# Editing a minibinder against a Pullulanibacillus DUF3168 protein

The target is a DUF3168 domain-containing protein from Pullulanibacillus, and the sequence used may represent a single domain.

Target sequence: MSAIVDAFNLVSSEDNPLGFNPDYVFNYFIPDKMPDGTPKEQVSVLVLLTDIQNIPGDYSSNVSHSVEGKVQIQIWYEFTDTSDYETLLRKYMEANGFYMYNSYTDKDPDIEKLYLTAKFNKNTFD

The site combines the target's N-terminal helix, a short strand and nearby loops. The binder is a helical minibinder of 83 residues.

Starting binder: NDLVRRFLSDPRVQYLFRDLLRLLIRDGSRDADRLQQAMQQFAQPGGSPEEFEDWLSGRVPNDPEARELAEAMIQQMRRLEAQ

Co-folded model of the target and the binder:
């Protein structure tokens, strides 16, 4: 499976160790309301995955080698939430074949939330 | 591309896409990767709603639940086009 599909499966798992609600985990875009009707601005922890780049390892001759994929995971959370999402996410994803090569946390300019942006590589064989 | 943004921000389109993707992942289907790639192409600058609708109508597995979700997504995209 591609990097973003594998990452989505990991972070939307009901068994994920970060406590994410699977109904608040999305690929590429976030709807205005969650499946339960909650407006996105009222969700305490919201997760978005985007596909940064899929680069085949050797696309000139043989695609059975390795395929390098990149995925971005963003987590919005409340100022009062003291969880270390960077460390929790890094450990979880790195235990599952991803490598975090960049991350930062900032205040969202438009809403009263913090957000983590974390970028991962995964090598996959297809 | 204004139409593409309207699709991507529409709650019903996003729910239907997410539910279809989760269905395909749960079944262990390689079509999960194909659906994600189709959405990625659709979401990029210059993306084509027509190409994505064609993919949904022709490529989604012949599973009743998957076909129902794909058809609902196509109908919602057509409603948004008519606005």
């Amino acid at each position: 499976m591609s990097a973003i599909v594998d990452a989505f499966n990991l972070v939307s798992s009901e068994d994920n160790p970060l406590g994410f609600n699977p109904d608040y985990v999305f690929n590429y875009f976030i709807p205005d309301k969650m499946p339960d009707g909650t407006p996105k601005e009222q969700v305490s922890v919201l997760v978005l995955l985007t596909d940064i780049q899929n680069i085949p390892g050797d696309y000139s001759s043989n695609v059975s080698h390795s395929v390098e994929g990149k995925v971005q995971i963003q987590i919005w959370y409340e100022f009062t939430d003291t969880s270390d999402y960077e460390t929790l996410l890094r450990k979880y994803m790195e235990a599952n074949g991803f490598y975090m090569y960049n991350s930062y946390t900032d205040k969202d300019p438009d809403i009263e939330k913090l957000y983590l942006t974390a970028k991962f590589n995964k090598n996959t064989f297809d | 591309n204004d139409l593409v943004r309207r699709f991507l921000s529409d709650p019903r389109v996003q729910y239907l896409f997410r539910d279809l993707l989760r269905l395909l992942i749960r079944d262990g289907s390689r079509d999960a990767d194909r659906l994600q790639q189709a959405m990625q192409q659709f979401a990029q600058p210059g993306g084509s709603p027509e190409e994505f609708e064609d993919w949904l109508s022709g490529r989604v597995p012949n599973d009743p639940e998957a076909r129902e979700l794909a058809e609902a997504m196509i109908q919602q995209m057509r409603r948004l086009e008519a606005q």

All structures and outcomes here are computed, not measured. The starting design, which has no reliably modelled position on the target, is the current lead until a variant displaces it. Edits always refer to binder residues.

## R30Y and A32K

Changing R30 and A32 in helix 3 to tyrosine and lysine weakens predicted binding. Neither design docks reliably, so contacts cannot explain the difference. Both edits are discarded.

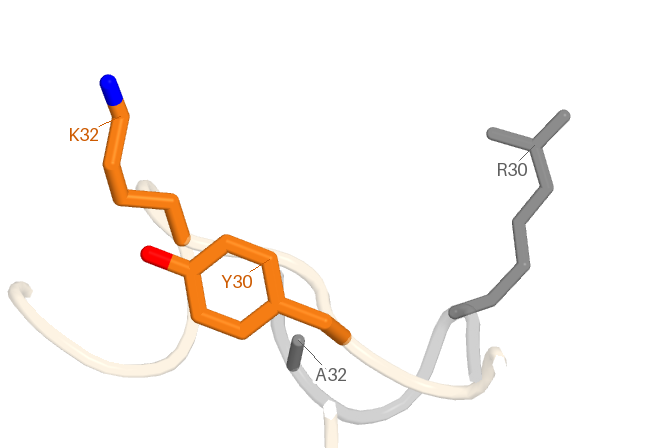
R30Y and A32K, with the old binder overlaid on the new pose and no target residue near enough to draw; close-ups show old side chains in gray, new ones in orange and target residues in blue. In every panel, a dashed line is a polar contact in that particular model; some don't hold up in repeat predictions, and the text doesn't count them.

## L21I and A32S

L21I in helix 2, paired with A32S in helix 3, is predicted to be harmful. The binder's placement remains uncertain, leaving the cause unknown, and the starting design stays.

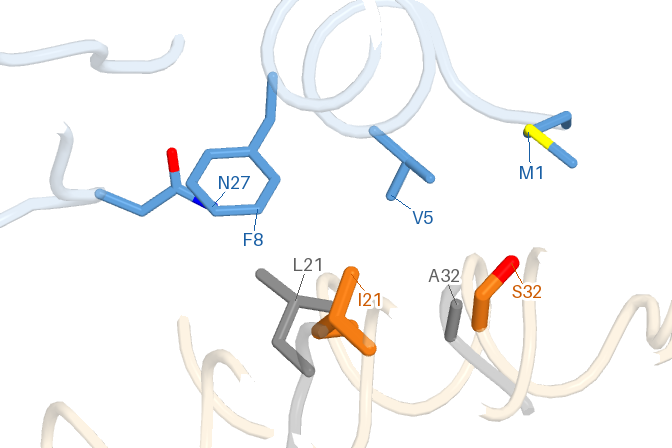
L21I and A32S with target M1, V5, F8 and N27.

## S9G

With S9G in helix 1, predicted binding is essentially unchanged. Removing the side chain does not settle the binder's position, and the edit is not kept.

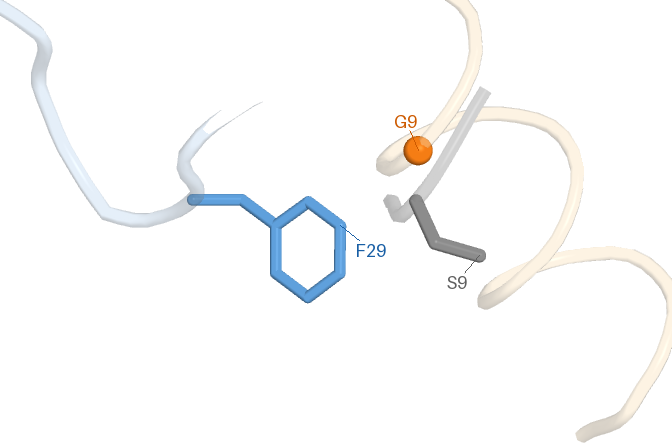
S9G with target F29.

## R18N and Q36N

R18N and Q36N together are predicted to stabilize the complex, which now has a well-defined arrangement. In helix 2, N18 rests against target F8 and hydrogen-bonds to the backbone of target V25. In helix 3, N36 contacts target V5 and Y28 and hydrogen-bonds to the latter.

Short amides plausibly suit these positions because they can form hydrogen bonds while letting the helices lie close to the target. The benefit cannot be assigned to either edit alone. This variant becomes the current lead.

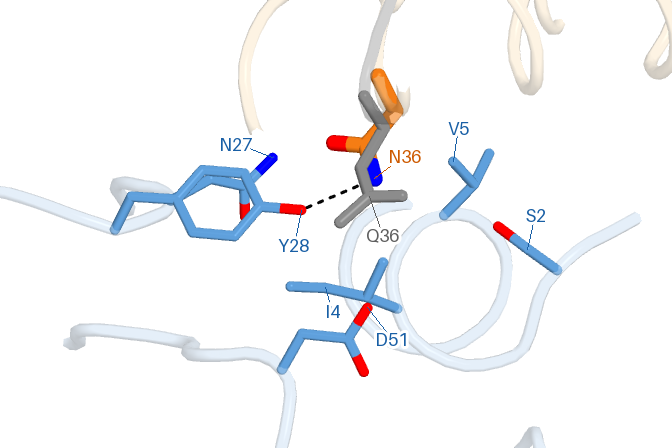
Q36N with target S2, I4, V5, N27, Y28 and D51.

## S29L and D33Q

Predicted affinity falls sharply with S29L and D33Q. In the current lead, loop residue S29 has no consistent target contact, whereas D33 in helix 3 lies against target M1 and S2 and hydrogen-bonds to S2, including its backbone. The variant no longer docks reliably. Losing the aspartate is the likelier cause, though the edits are not separated, and neither is kept.

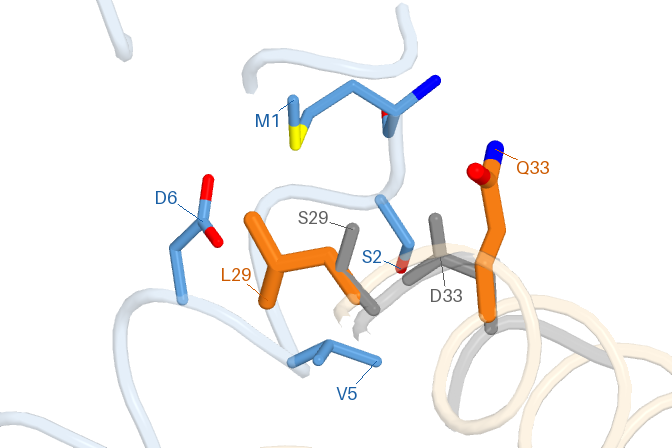
S29L and D33Q with target M1, S2, V5 and D6.

## S29T and D33E

S29T with D33E reduces predicted binding, and the binder's position again becomes uncertain. Glutamate retains the negative charge but adds a methylene, so charge alone may not be enough beside target S2. The threonine could also contribute. The current lead stands.

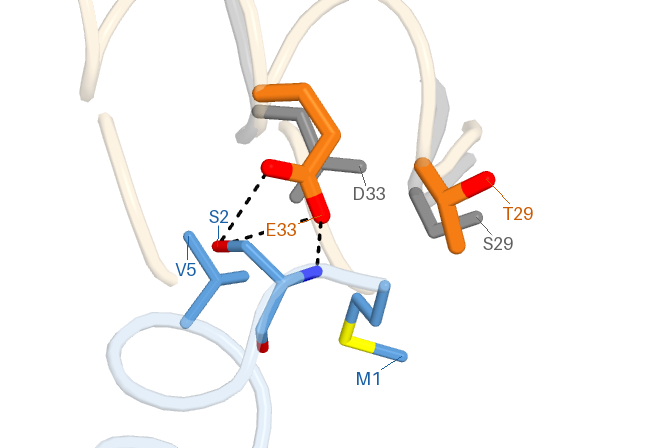
S29T and D33E with target M1, S2 and V5.

## N18F and L21N

The helix 2 pair N18F and L21N is predicted to destabilize the complex severely, leaving no dependable binding geometry. Phenylalanine cannot reproduce the N18 hydrogen bond to the target V25 backbone. Asparagine, meanwhile, puts a polar group where L21 meets the hydrophobic target residues V5 and F8. Either mismatch could be responsible, and both edits are dropped.

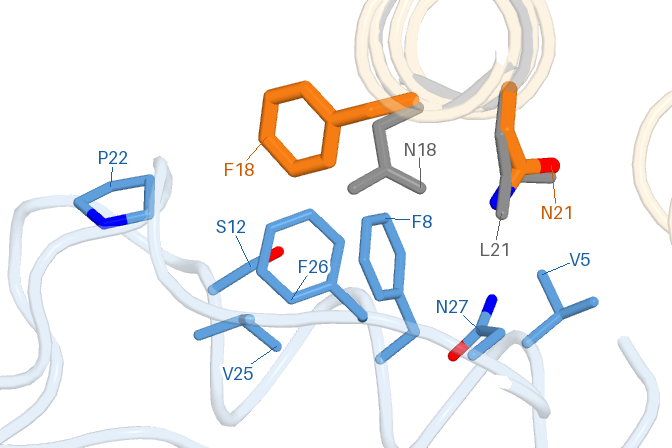
N18F and L21N, overlaid on the earlier design's pose, with target V5, F8, S12, P22, V25, F26 and N27.

## M39I

M39I in helix 3 gives weaker predicted binding. M39 lies against target Y28, but the isoleucine variant cannot be placed with confidence. A rigid, β-branched side chain may accommodate the ring less easily than flexible methionine. M39 stays.

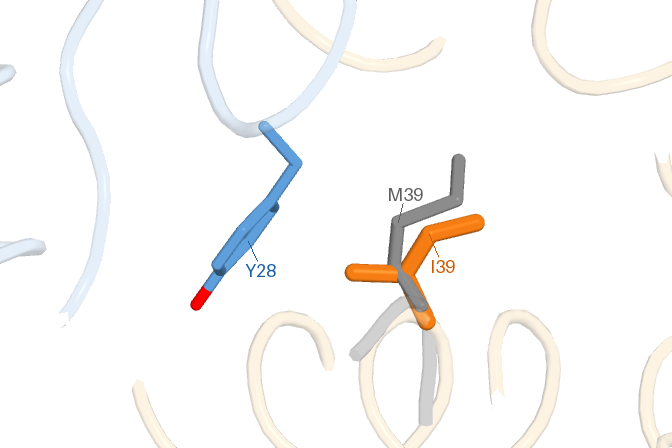
M39I with target Y28.

## Q40K

Predicted affinity rises greatly with Q40K in helix 3. Both side chains contact target Y28 and D51, but the glutamine's hydrogen bond to D51 becomes a salt bridge. Lysine appears well suited, offering a hydrocarbon stem to the aromatic ring and a positive tip to the carboxylate. This variant is the new current lead.

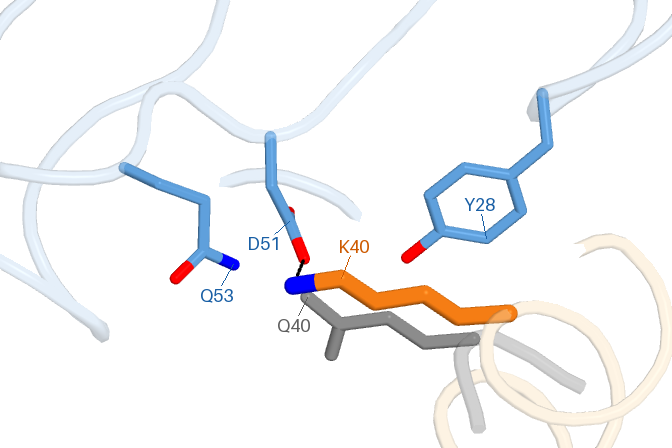
Q40K with target Y28, D51 and Q53.

## D33S

D33S is predicted to be very harmful. Serine preserves the hydrogen bonding to target S2 but loses the aspartate's close fit against M1 and S2. Taken with the glutamine and glutamate variants, this suggests that both length and charge matter here, as might be expected for a carboxylate capping the start of a helix. D33 is retained.

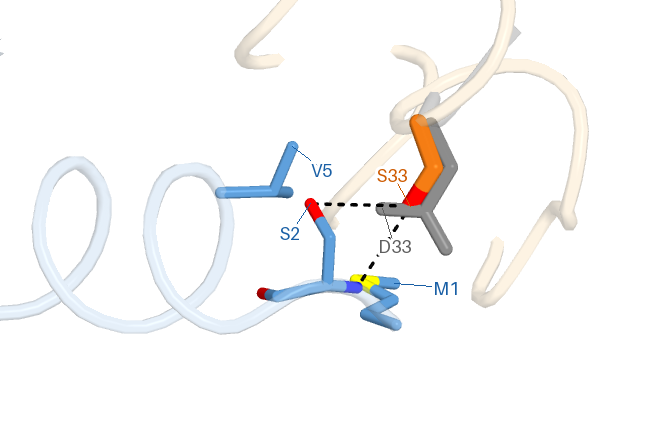
D33S with target M1, S2 and V5.

## P11F and R22T

Combining P11F and R22T in helix 2 makes predicted binding much weaker. Position 11 trades contact with target K33 for target P31, M34 and P35, and binder S29 now reaches target M1. R22 had lain against target F8 and hydrogen-bonded to the target P22 backbone, whereas threonine only grazes F8. That loss, or removing a proline that may shape the helix start, could outweigh the new contacts. Neither edit is adopted.

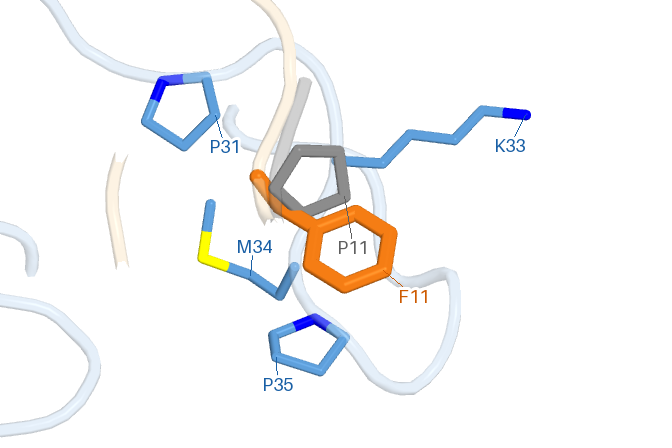
P11F with target P31, K33, M34 and P35.

## R22L and M39Q

With R22L and M39Q, predicted affinity falls. L22 contacts target F8 and S12 but cannot form the arginine's hydrogen bond to target P22. Q39 sits more closely against target Y28 than M39 does in the current lead, while binder N36 loses a hydrogen bond to target N27. The added contact apparently fails to offset the lost polar interactions, so the pair is discarded.

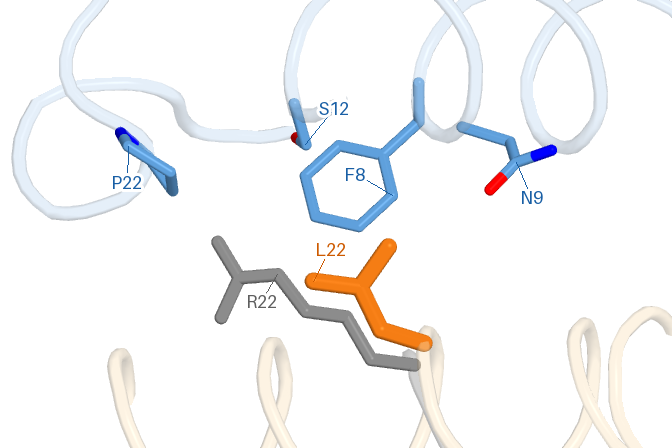
R22L with target F8, N9, S12 and P22.

## N18H and K40Q

N18H with K40Q is predicted to destabilize the complex markedly, and reliable docking is lost. Reverting to Q40 removes the charge that pairs with target D51. However, an earlier lead docked with Q40 and differs from this variant only at position 18, which implicates the histidine as well. Its ring may be too bulky between target F8 and V25. The current lead is unchanged.

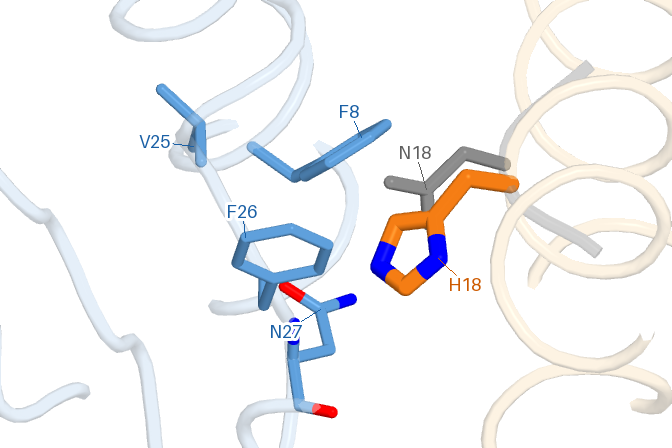
N18H with target F8, V25, F26 and N27.

## Y15G and Q44E

Y15G with Q44E improves predicted binding. In helix 2, Y15 rests on target P35, which glycine scarcely reaches. Loop position 44 has no persistent target contact with either side chain. Elsewhere, binder Q14 gains a hydrogen bond to the backbone of target F29. Removing the ring may let helix 2 settle more favorably, although a contribution from E44 cannot be excluded. Both edits enter the current lead.

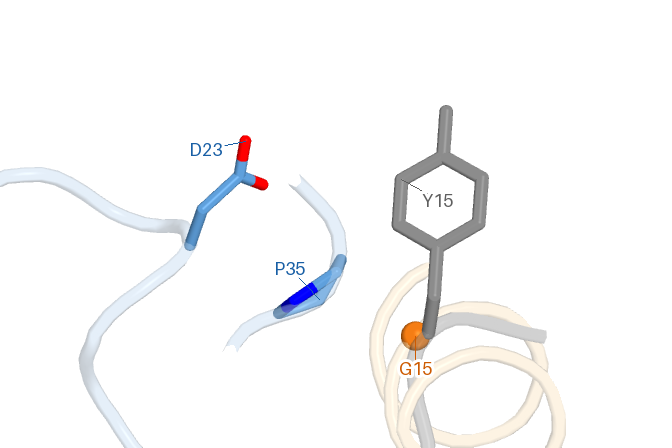
Y15G with target D23 and P35.

## G15V

G15V is predicted to be harmful. Valine restores contact with target P35, and binder R22 regains a hydrogen bond to the target P22 backbone that the current lead lacks. These gains do not explain the result, though both valine and tyrosine are consistent with a preference for minimal bulk here. G15 is kept.

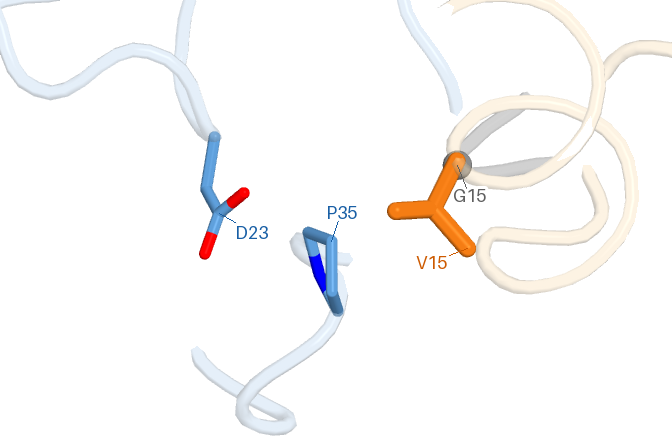
G15V with target D23 and P35.

## S9G and M39H

Predicted binding is reduced by S9G with M39H. The backbone hydrogen bond between S9 and target D32 gives way to slight contact with target P31 and D32. H39 only brushes target N27, Y28 and F29. Binder A43 gains contact with target F29, but Q14 loses its hydrogen bond to that residue. The weakened anchoring along this target loop is a plausible cause, though neither edit is isolated. Both are dropped.

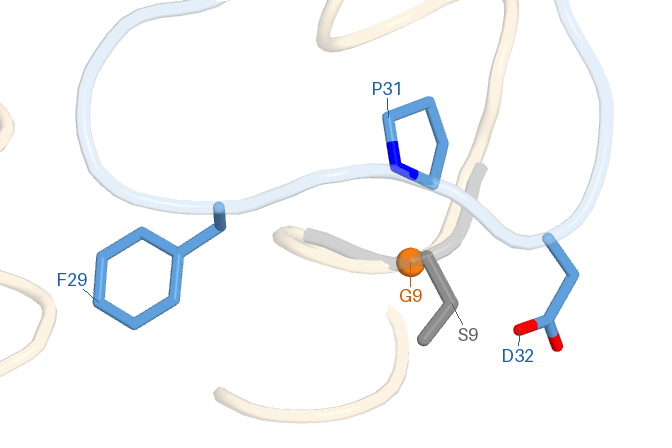
S9G with target F29, P31 and D32.

## Final design and target preferences

The best design carries Y15G, R18N, Q36N, Q40K and Q44E. Its interface is confidently modelled, and its predicted binding is much stronger than that of the starting design.

Final binder: NDLVRRFLSDPRVQGLFNDLLRLLIRDGSRDADRLNQAMKQFAEPGGSPEEFEDWLSGRVPNDPEARELAEAMIQQMRRLEAQ

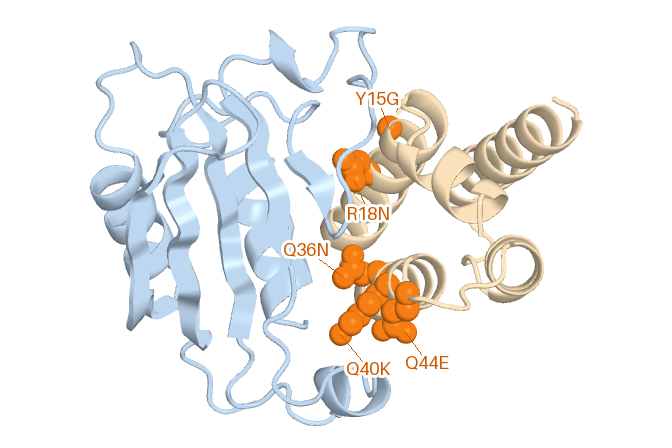
The final complex, with the target in pale blue, the binder in pale orange and side chains that differ from the start as orange spheres.

The predictions favor a hydrophobic contact patch surrounded by well-placed polar groups. Binder L21, I25 and the stem of R22 cover target F8, with I25 also reaching target M1, V5 and N9. Binder L8 and P11 meet target F29 and K33, respectively, while S9 and Q14 hydrogen-bond to the backbone of the same target loop.

The clearest modelled preferences are lysine at binder position 40, opposite target D51, and aspartate at 33, beside target S2. Short amides fit at 18, against the target V25 backbone, and at 36, against target N27 and Y28.

The predictions disfavor rings at 18, branching at 39 and added bulk at 15. Less certainly, because they come from paired edits, they also argue against a polar residue at 21 and replacing the arginine at 22. Extra contact alone is a poor guide on this target, particularly when it comes at the expense of existing hydrogen bonds.